Interviewer: What is the target?

Designer: Ribosomal RNA large subunit methyltransferase H, a bacterial enzyme that methylates ribosomal RNA.

Interviewer: Here is its sequence: MKRVEILVVGRLKERGLRALCDDYYRRCKQSIEVHEREVSSIEDVARDLERGRRAFVVALDERGEQLTSRDFAARLASWRARADASRLVFLVGGADGLGDALRARADATISLSTMTLAHRVARVVFAEQLYRAVSIQQGAPYHRD

And the starting 63-residue minibinder: DDDDDDEEEHFRFTLSLLLSIVKVIYEEGFDEESEEDLESVFEYADNPKIRKAIRDLIKALEE

The predicted pose of the binder on its target:
């Protein structure tokens, strides 16, 4: 799968934070096409997952499996290679998180940080971690040596 | 080396993130949400000098 979808609850209206996320998504372009969609509620997330083609769903949650950047790169490659789904979708919660139902729906639940992050910071951190995973996959100069 | 490049990349990202949060505070004021943002950057930073600067900033904004 070349397309990676991100469903996020809540609008990131702060221009600087939005720009950071978009810059990291843009830097992924050679490897993956990142499609972020901001939805109003976790109910909208659930509706999207029910209406669309079969998705492999990865939830970002502090209680998820802790992954290093190299682990995440390997997992990302594995998830993109799955034949039993046509979408790879990451779920990022808002201030109130994802809720139990969406966590139970997820096919994988991961954490890319050892601590709970404020939701606006978590979104930017995820964007950077996604780019880092792609860079590791490509053998970028600062990751290969 | 790889480790040095990763540390430089983390440092630069952390600074960009911090600057963006400071700008939010400048434009919208210091509140509970922006305090949580700063606390998250504090925990994420790993760099002792950056962590101290963030802690001092939070103290100044609270008083």
């Amino acid at each position: 799968m070349k397309r990676v979808e991100i469903l996020v609850v809540g609008r990131l209206k702060e221009r600087g934070l939005r720009a950071l996320c978009d810059d990291y998504y843009r830097r992924c372009k050679q490897s993956i096409e990142v499609h972020e969609r901001e939805v109003s509620s976790i109910e909208d997330v659930a509706r999207d997952l029910e209406r669309g083609r079969r998705a492999f769903v990865v939830a970002l949650d502090e209680r998820g499996e802790q992954l290093t950047s190299r682990d995440f790169a390997a997992r990302l490659a594995s998830w993109r290679a799955r034949a039993d789904a046509s979408r790879l979708v990451f779920l990022v919660g808002g201030a109130d998180g994802l809720g139990d139902a969406l966590r139970a729906r997820a096919d994988a639940t991961i954490s890319l940080s050892t601590m709970t992050l404020a939701h606006r910071v978590a979104r930017v951190v995820f964007a950077e971690q996604l780019y880092r995973a792609v860079s590791i996959q490509q053998g970028a100069p600062y990751h290969r040596d | 080396d790889d480790d040095d490049d990763d540390e430089e990349e983390h440092f630069r990202f952390t600074l960009s993130l911090l600057l963006s949060i400071v700008k939010v505070i400048y434009e919208e004021g210091f509140d509970e949400e922006s305090e949580e943002d700063l606390e998250s950057v504090f925990e994420y930073a790993d760099n002792p000098k950056i962590r101290k600067a963030i802690r001092d900033l939070i103290k100044a904004l609270e008083e």

What is the site like?

Designer: It spans helices and loops, with hydrophobic side chains bordered by charged ones. Every structure and outcome we discuss is computed, not measured.

Interviewer: We always swap binder residues, and the partners we name are the target's. One mutant takes Glu9 to Asp, Glu28 to Arg and Glu33 to Arg. Glu9 grazes Arg132 and Tyr142, Glu28 lies near Glu14, and Glu33 hydrogen-bonds to His119 and salt-bridges Arg120.

Designer: Against the start, our baseline, this is computed to be unfavorable. Asp9 packs on Tyr142 and Arg28 pairs with Glu14, but Glu33's bonds vanish. Both new arginines sit near Arg120, so repulsion probably outweighs the gains.

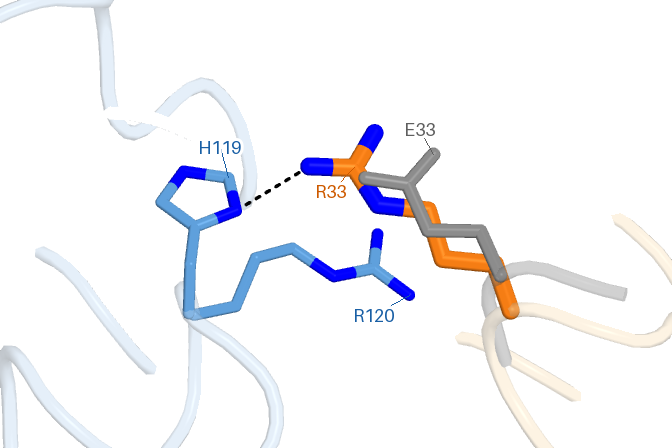
Glu33 to Arg beside His119 and Arg120, with the old side chain gray, the new one orange and target residues blue. In every panel, a dashed line is a polar contact in that particular model; some don't hold up in repeat predictions, and the text doesn't count them.

Interviewer: What about Glu33 to Arg with Glu43 to Arg and Tyr44 to Gln? On the binder's second helix, Glu43 rests on Met115 and Tyr44 on Val125.

Designer: That is computed to be strongly unfavorable, with no reliable placement of the binder. Losing an aromatic ring may compound the charge reversal facing Arg120.

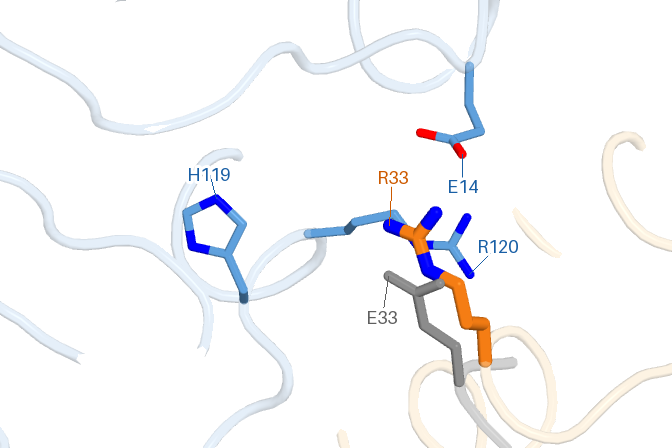
Glu33 to Arg, with the target's Glu14, His119 and Arg120.

Interviewer: Suppose Leu17 goes to Glu, Val41 to Leu and Tyr44 to Met. The binder's Leu17 packs on Val124, Val41 brushes Val121, and Tyr44 covers Val125.

Designer: The computed effect is very unfavorable, and the pose becomes uncertain. Putting a charge against hydrophobic Val124 is a likely cost, though the swaps aren't separated.

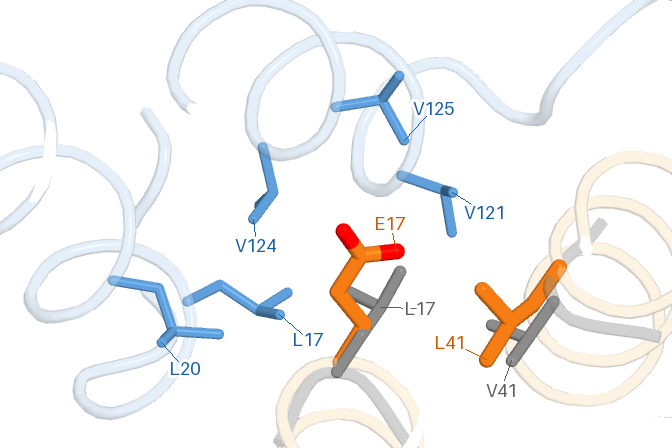
Leu17 to Glu and Val41 to Leu, overlaid on the baseline pose near Val121, Val124 and Val125.

Interviewer: On the first helix, take Glu7 to Asp, Glu8 to Asp, Glu9 to Tyr and Ser20 to Asp. Glu7 and Glu8 lack steady partners, Glu9 skims Arg132 and Tyr142, and Ser20 meets the target's Gly16 and Leu17.

Designer: Together they are computed to be unfavorable. Tyr9 hydrogen-bonds to Tyr24 and Glu128, but the binder's Asp6 loses its salt bridge with Arg132, and Ser16 leaves Leu20. Asp20 keeps the serine's partners, which may suit a charge poorly.

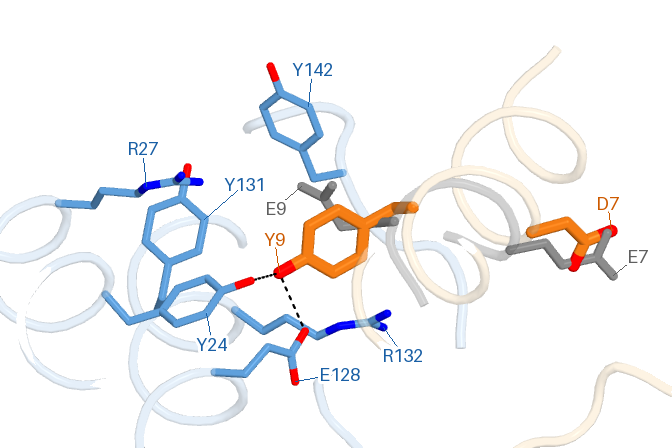
Glu9 to Tyr and Glu7 to Asp, with the target's Tyr24, Glu128, Arg132 and Tyr142.

Interviewer: How about Asp2 to Phe, Phe13 to Tyr, Leu17 to Val and Ser40 to Glu? Asp2 grazes the target's tail. Phe13 sits among Tyr24, Val124, Val125 and Glu128, and Leu17 touches Val124. Ser40 packs on Leu117 and Val121 and hydrogen-bonds to Ala118's backbone.

Designer: No dependable pose emerges, and the mutant is computed to be highly unfavorable. The added hydroxyl or the long glutamate might not fit those close surroundings.

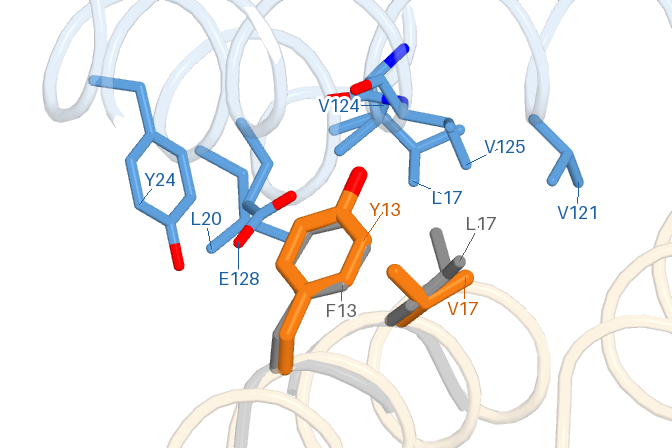
Phe13 to Tyr and Leu17 to Val on the baseline pose, near Tyr24, Val124 and Glu128.

Interviewer: Consider Glu9 to Lys, Leu17 to Gln, Glu28 to Arg and Tyr44 to Phe. The originals lie by Arg132, Val124, Glu14 and Val125, respectively.

Designer: This set is computed to be sharply unfavorable, leaving the binder's position unresolved. Every replacement so far for its Leu17 is more polar or smaller, so weaker hydrophobic packing may contribute.

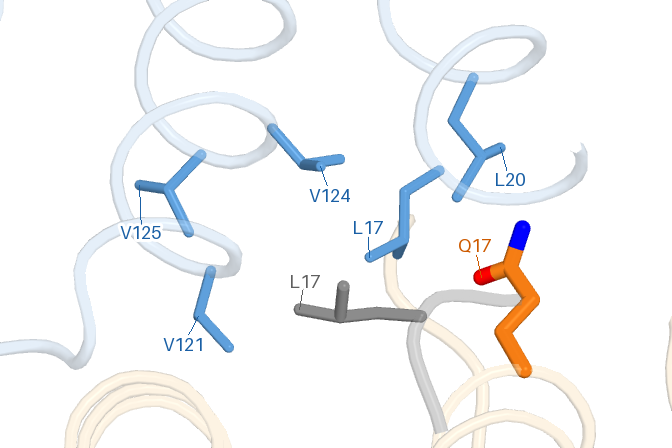
Leu17 to Gln, superimposed on the baseline pose by Leu20, Val121 and Val124.

Interviewer: And Glu9 to Ile, Ile21 to Val, Asp37 to Leu and Tyr44 to Trp? Glu9 is by Arg132, and Ile21 just reaches the target's Leu17. Asp37 salt-bridges Arg120 and packs on Val121, while Tyr44 lies on Val125.

Designer: They are computed to be very unfavorable, without a trustworthy pose. Leucine cannot pair with Arg120, which is one plausible cause.

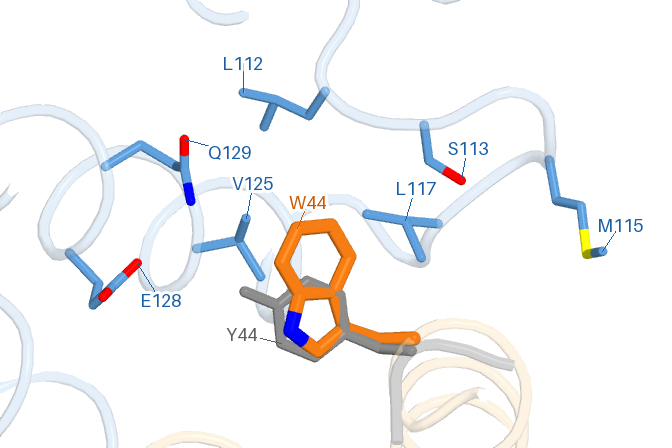
Tyr44 to Trp, with the target's Ser113, Leu117, Val125 and Gln129.

Interviewer: Now Ile21 to Leu, Val24 to Leu, Glu43 to Asn and Tyr44 to Trp. The old residues meet the target's Leu17, Glu14, Met115 and Val125, in that order, Ile21 only lightly.

Designer: This mutant is computed to be favorable, and all its swaps enter the baseline. Trp44 spreads across Ser113, Leu117, Val125 and Gln129, and Leu21 packs on the target's Leu17. Leu24 and Asn43 keep the earlier partners. Ser16 and Ser20 lose some packing, but Glu28 no longer crowds Glu14. Broader hydrophobic coverage probably helps, although the previous mutant shows that tryptophan is no guarantee.

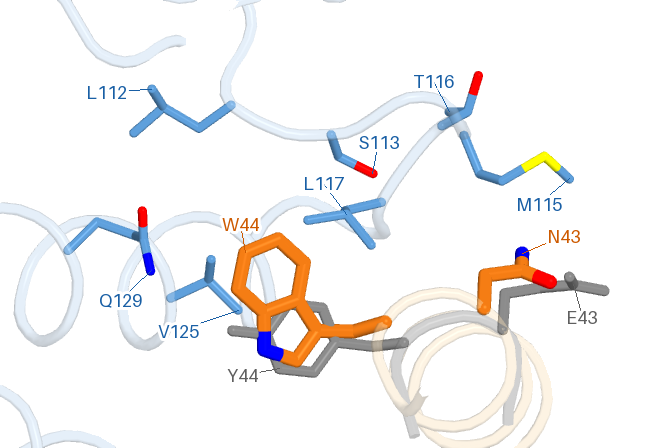
Tyr44 to Trp and Glu43 to Asn, beside Ser113, Met115, Leu117, Val125 and Gln129.

Interviewer: From there, what of Glu9 to Ala, Arg12 to Ala and Ser16 to Arg? Glu9 now packs on Tyr142, Arg12 has no lasting partner, and Ser16 hardly reaches Leu20.

Designer: The combination is computed to be favorable and becomes the baseline. Arg16 salt-bridges Asp23 and hydrogen-bonds to Tyr24, despite nearby Arg27. Ala9 stays on Tyr142, and Ala12 packs against Arg144, perhaps easier without a positive charge. These gains seem to outweigh losing the Asp6 bridge to Arg132 and some packing by Ser20 and Val41.

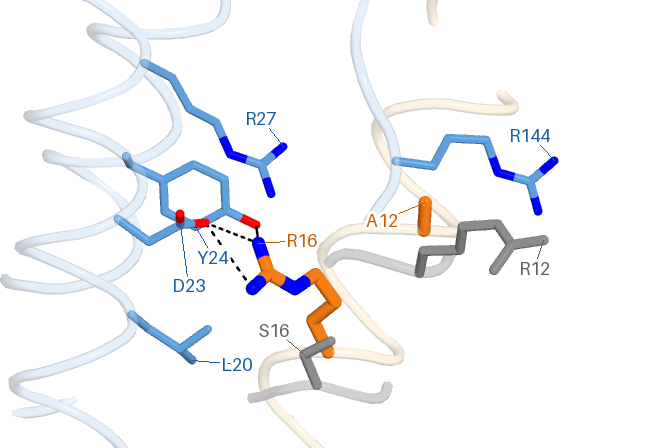
Ser16 to Arg and Arg12 to Ala, with the target's Asp23, Tyr24, Arg27 and Arg144.

Interviewer: Take Phe13 to Ala, Glu36 to Asp and Asp37 to Glu. Phe13 nestles between Tyr24, Val124, Val125 and Glu128, Glu36 brushes Ala118, and Asp37 pairs with Arg120.

Designer: The result is computed to be strongly unfavorable, with no convincing pose. The acidic swaps preserve charge, so I suspect the hollow left by removing the ring.

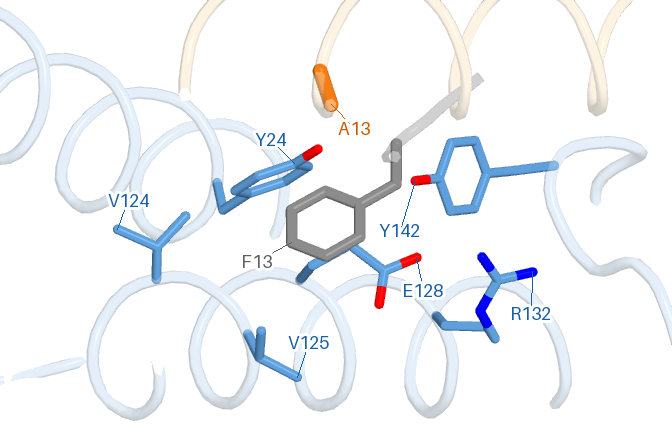
Phe13 to Ala among Tyr24, Val124, Val125 and Glu128.

Interviewer: What happens with Ser20 to Val, Ala60 to Lys and Glu63 to Gln? Ser20 now only skims the target's Gly16, Leu17 and Leu20. The others, at the binder's far end, touch nothing consistently.

Designer: These are computed to be favorable, and all carry forward. Val20 packs against the residues serine skimmed, while Lys60 and Gln63 have no steady partners. A small hydrophobic side chain on a nonpolar patch is the likeliest explanation, though it isn't tested alone.

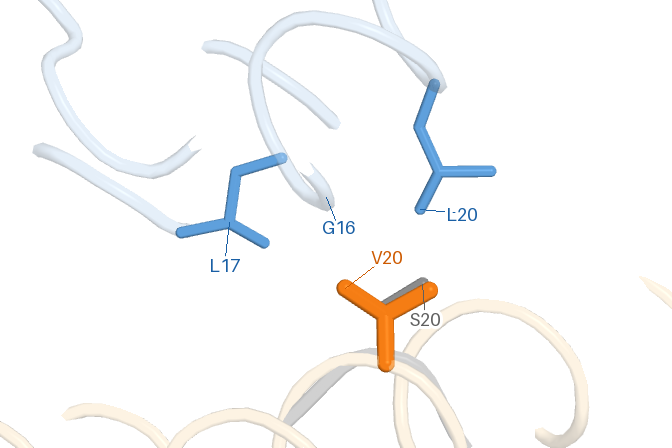
Ser20 to Val against the target's Gly16, Leu17 and Leu20.

Interviewer: On the second helix, try Asp37 to His, Ser40 to Tyr and Trp44 to Gly. Asp37 pairs with Arg120, Ser40 bonds to Ala118's backbone, and Trp44 now covers Ser113, Val125 and Gln129.

Designer: That is computed to be severely unfavorable, and the binder finds no clear placement. It removes an acid, adds bulk in a tight spot and strips away a large ring, any of which could be responsible.

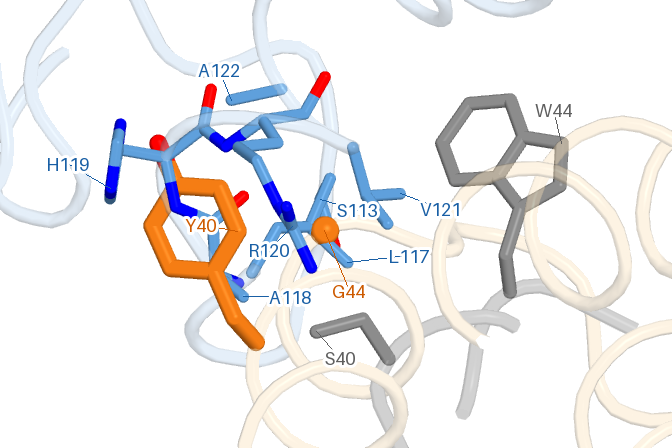
Ser40 to Tyr and Trp44 to Gly, laid onto the baseline pose near Ser113, Leu117, Ala118 and Val121.

Interviewer: And Asp2 to Ser, Glu8 to Gly, Phe13 to Leu and Glu33 to Leu? In this baseline Asp2 grazes Arg70 and Glu8 salt-bridges Arg144. Phe13 occupies its pocket by Val124, and Glu33 holds His119 and Arg120.

Designer: The pose is uncertain, and the change is computed to be highly unfavorable. The arginines lose acidic partners, and leucine may fill the pocket less well than phenylalanine.

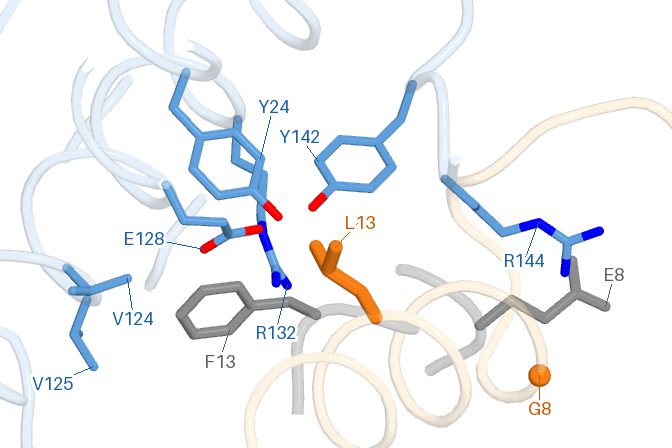
Phe13 to Leu and Glu8 to Gly, overlaid on the baseline pose with Tyr24, Val124 and Arg144.

Interviewer: What about Glu33 to Arg, Asp37 to Pro and Ser40 to Ala? Both acids pair with Arg120, and Ser40 bonds to Ala118.

Designer: This is computed to be very unfavorable, with no credible pose. None of the replacements can reproduce those bonds, and proline may also distort the helix.

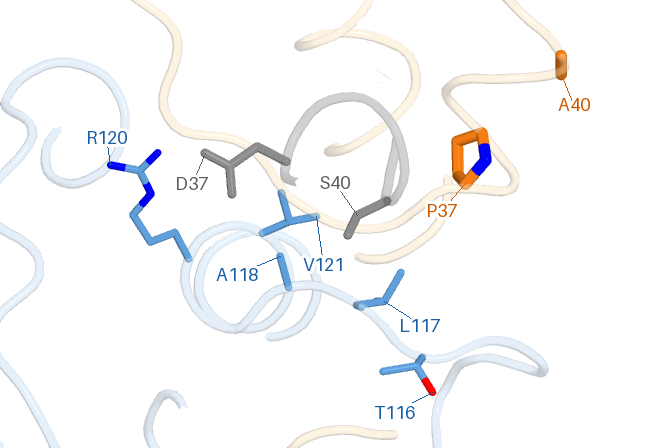
Ser40 to Ala and Asp37 to Pro on the baseline pose, beside Leu117, Ala118, Arg120 and Val121.

Interviewer: Suppose Glu8 goes to Met, Ala9 to Asp and Phe13 to Met. Glu8 pairs with Arg144, Ala9 rests on Tyr142, and Phe13 contacts Tyr24, Val124, Val125 and Glu128.

Designer: Those swaps are computed to be strongly unfavorable. Met13 stays in the pocket but misses Val125, and Met8 and Asp9 have no steady contacts. Although the binder's Leu17 gains Leu20, Asp6 loses its bridge to Arg70, Ala12 leaves Arg144, and Arg16 loses its bond to Tyr24. The start of the first helix appears to loosen.

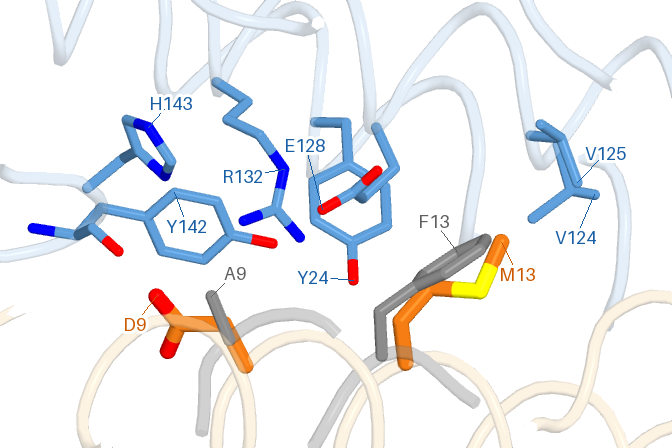
Phe13 to Met and Ala9 to Asp, with the target's Tyr24, Val124, Val125 and Tyr142.

Interviewer: How do Glu36 to Phe, Ser40 to Asn and Trp44 to Met fare? Glu36 skims Ala118, Ser40 tucks against Leu117 and Val121, and Trp44 spans Ser113, Val125 and Gln129.

Designer: They are computed to be sharply unfavorable, and no placement is reliable. Asparagine may be too large for the serine's niche, and methionine probably covers less than tryptophan.

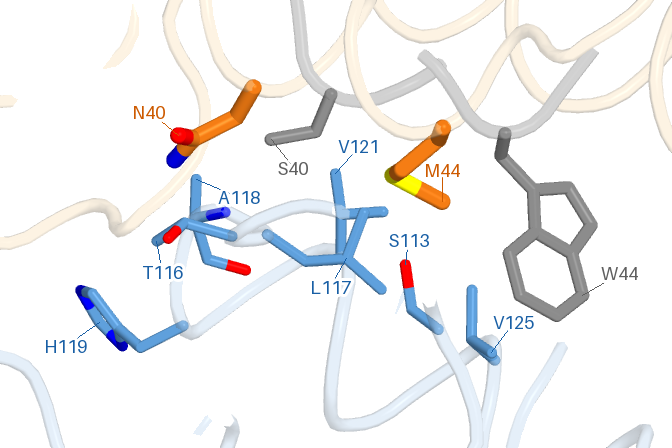
Trp44 to Met and Ser40 to Asn, superimposed on the baseline pose near Ser113, Leu117, Ala118 and Val125.

Interviewer: Which design is best overall?

Designer: The baseline that gained Val20, Lys60 and Gln63. It is computed to be far more favorable than the start, with a confidently predicted interface.

Its sequence is: DDDDDDEEAHFAFTLRLLLVLVKLIYEEGFDEESEEDLESVFNWADNPKIRKAIRDLIKKLEQ

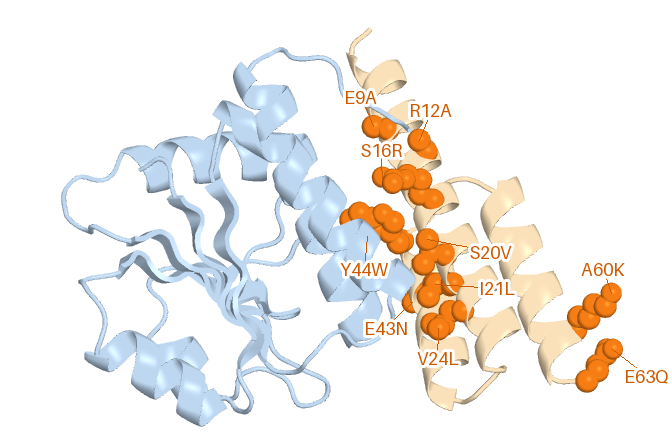
The final complex, with the target pale blue, the binder pale orange and side chains that differ from the start as orange spheres.

Interviewer: So what does this target want from a binder?

Designer: The predictions favor a hydrophobic center: Phe13 and Leu17 against the target's Val124, Trp44 over Val125, and Val20 and Leu21 on the target's Leu17. Ser40 supplies a small hydrogen-bonding side chain for Ala118's backbone, and alanines at 9 and 12 fit against Tyr142 and Arg144.

Around that center, they favor complementary charges: Glu33 and Asp37 for Arg120, Glu8 for Arg144, Asp6 for Arg70, and Arg16 for Asp23. Avoid positive charge facing Arg120, polar or smaller residues at binder position 17, and replacing Phe13, Ser40 or Trp44. Because the swaps come in groups, each single-position preference remains an inference.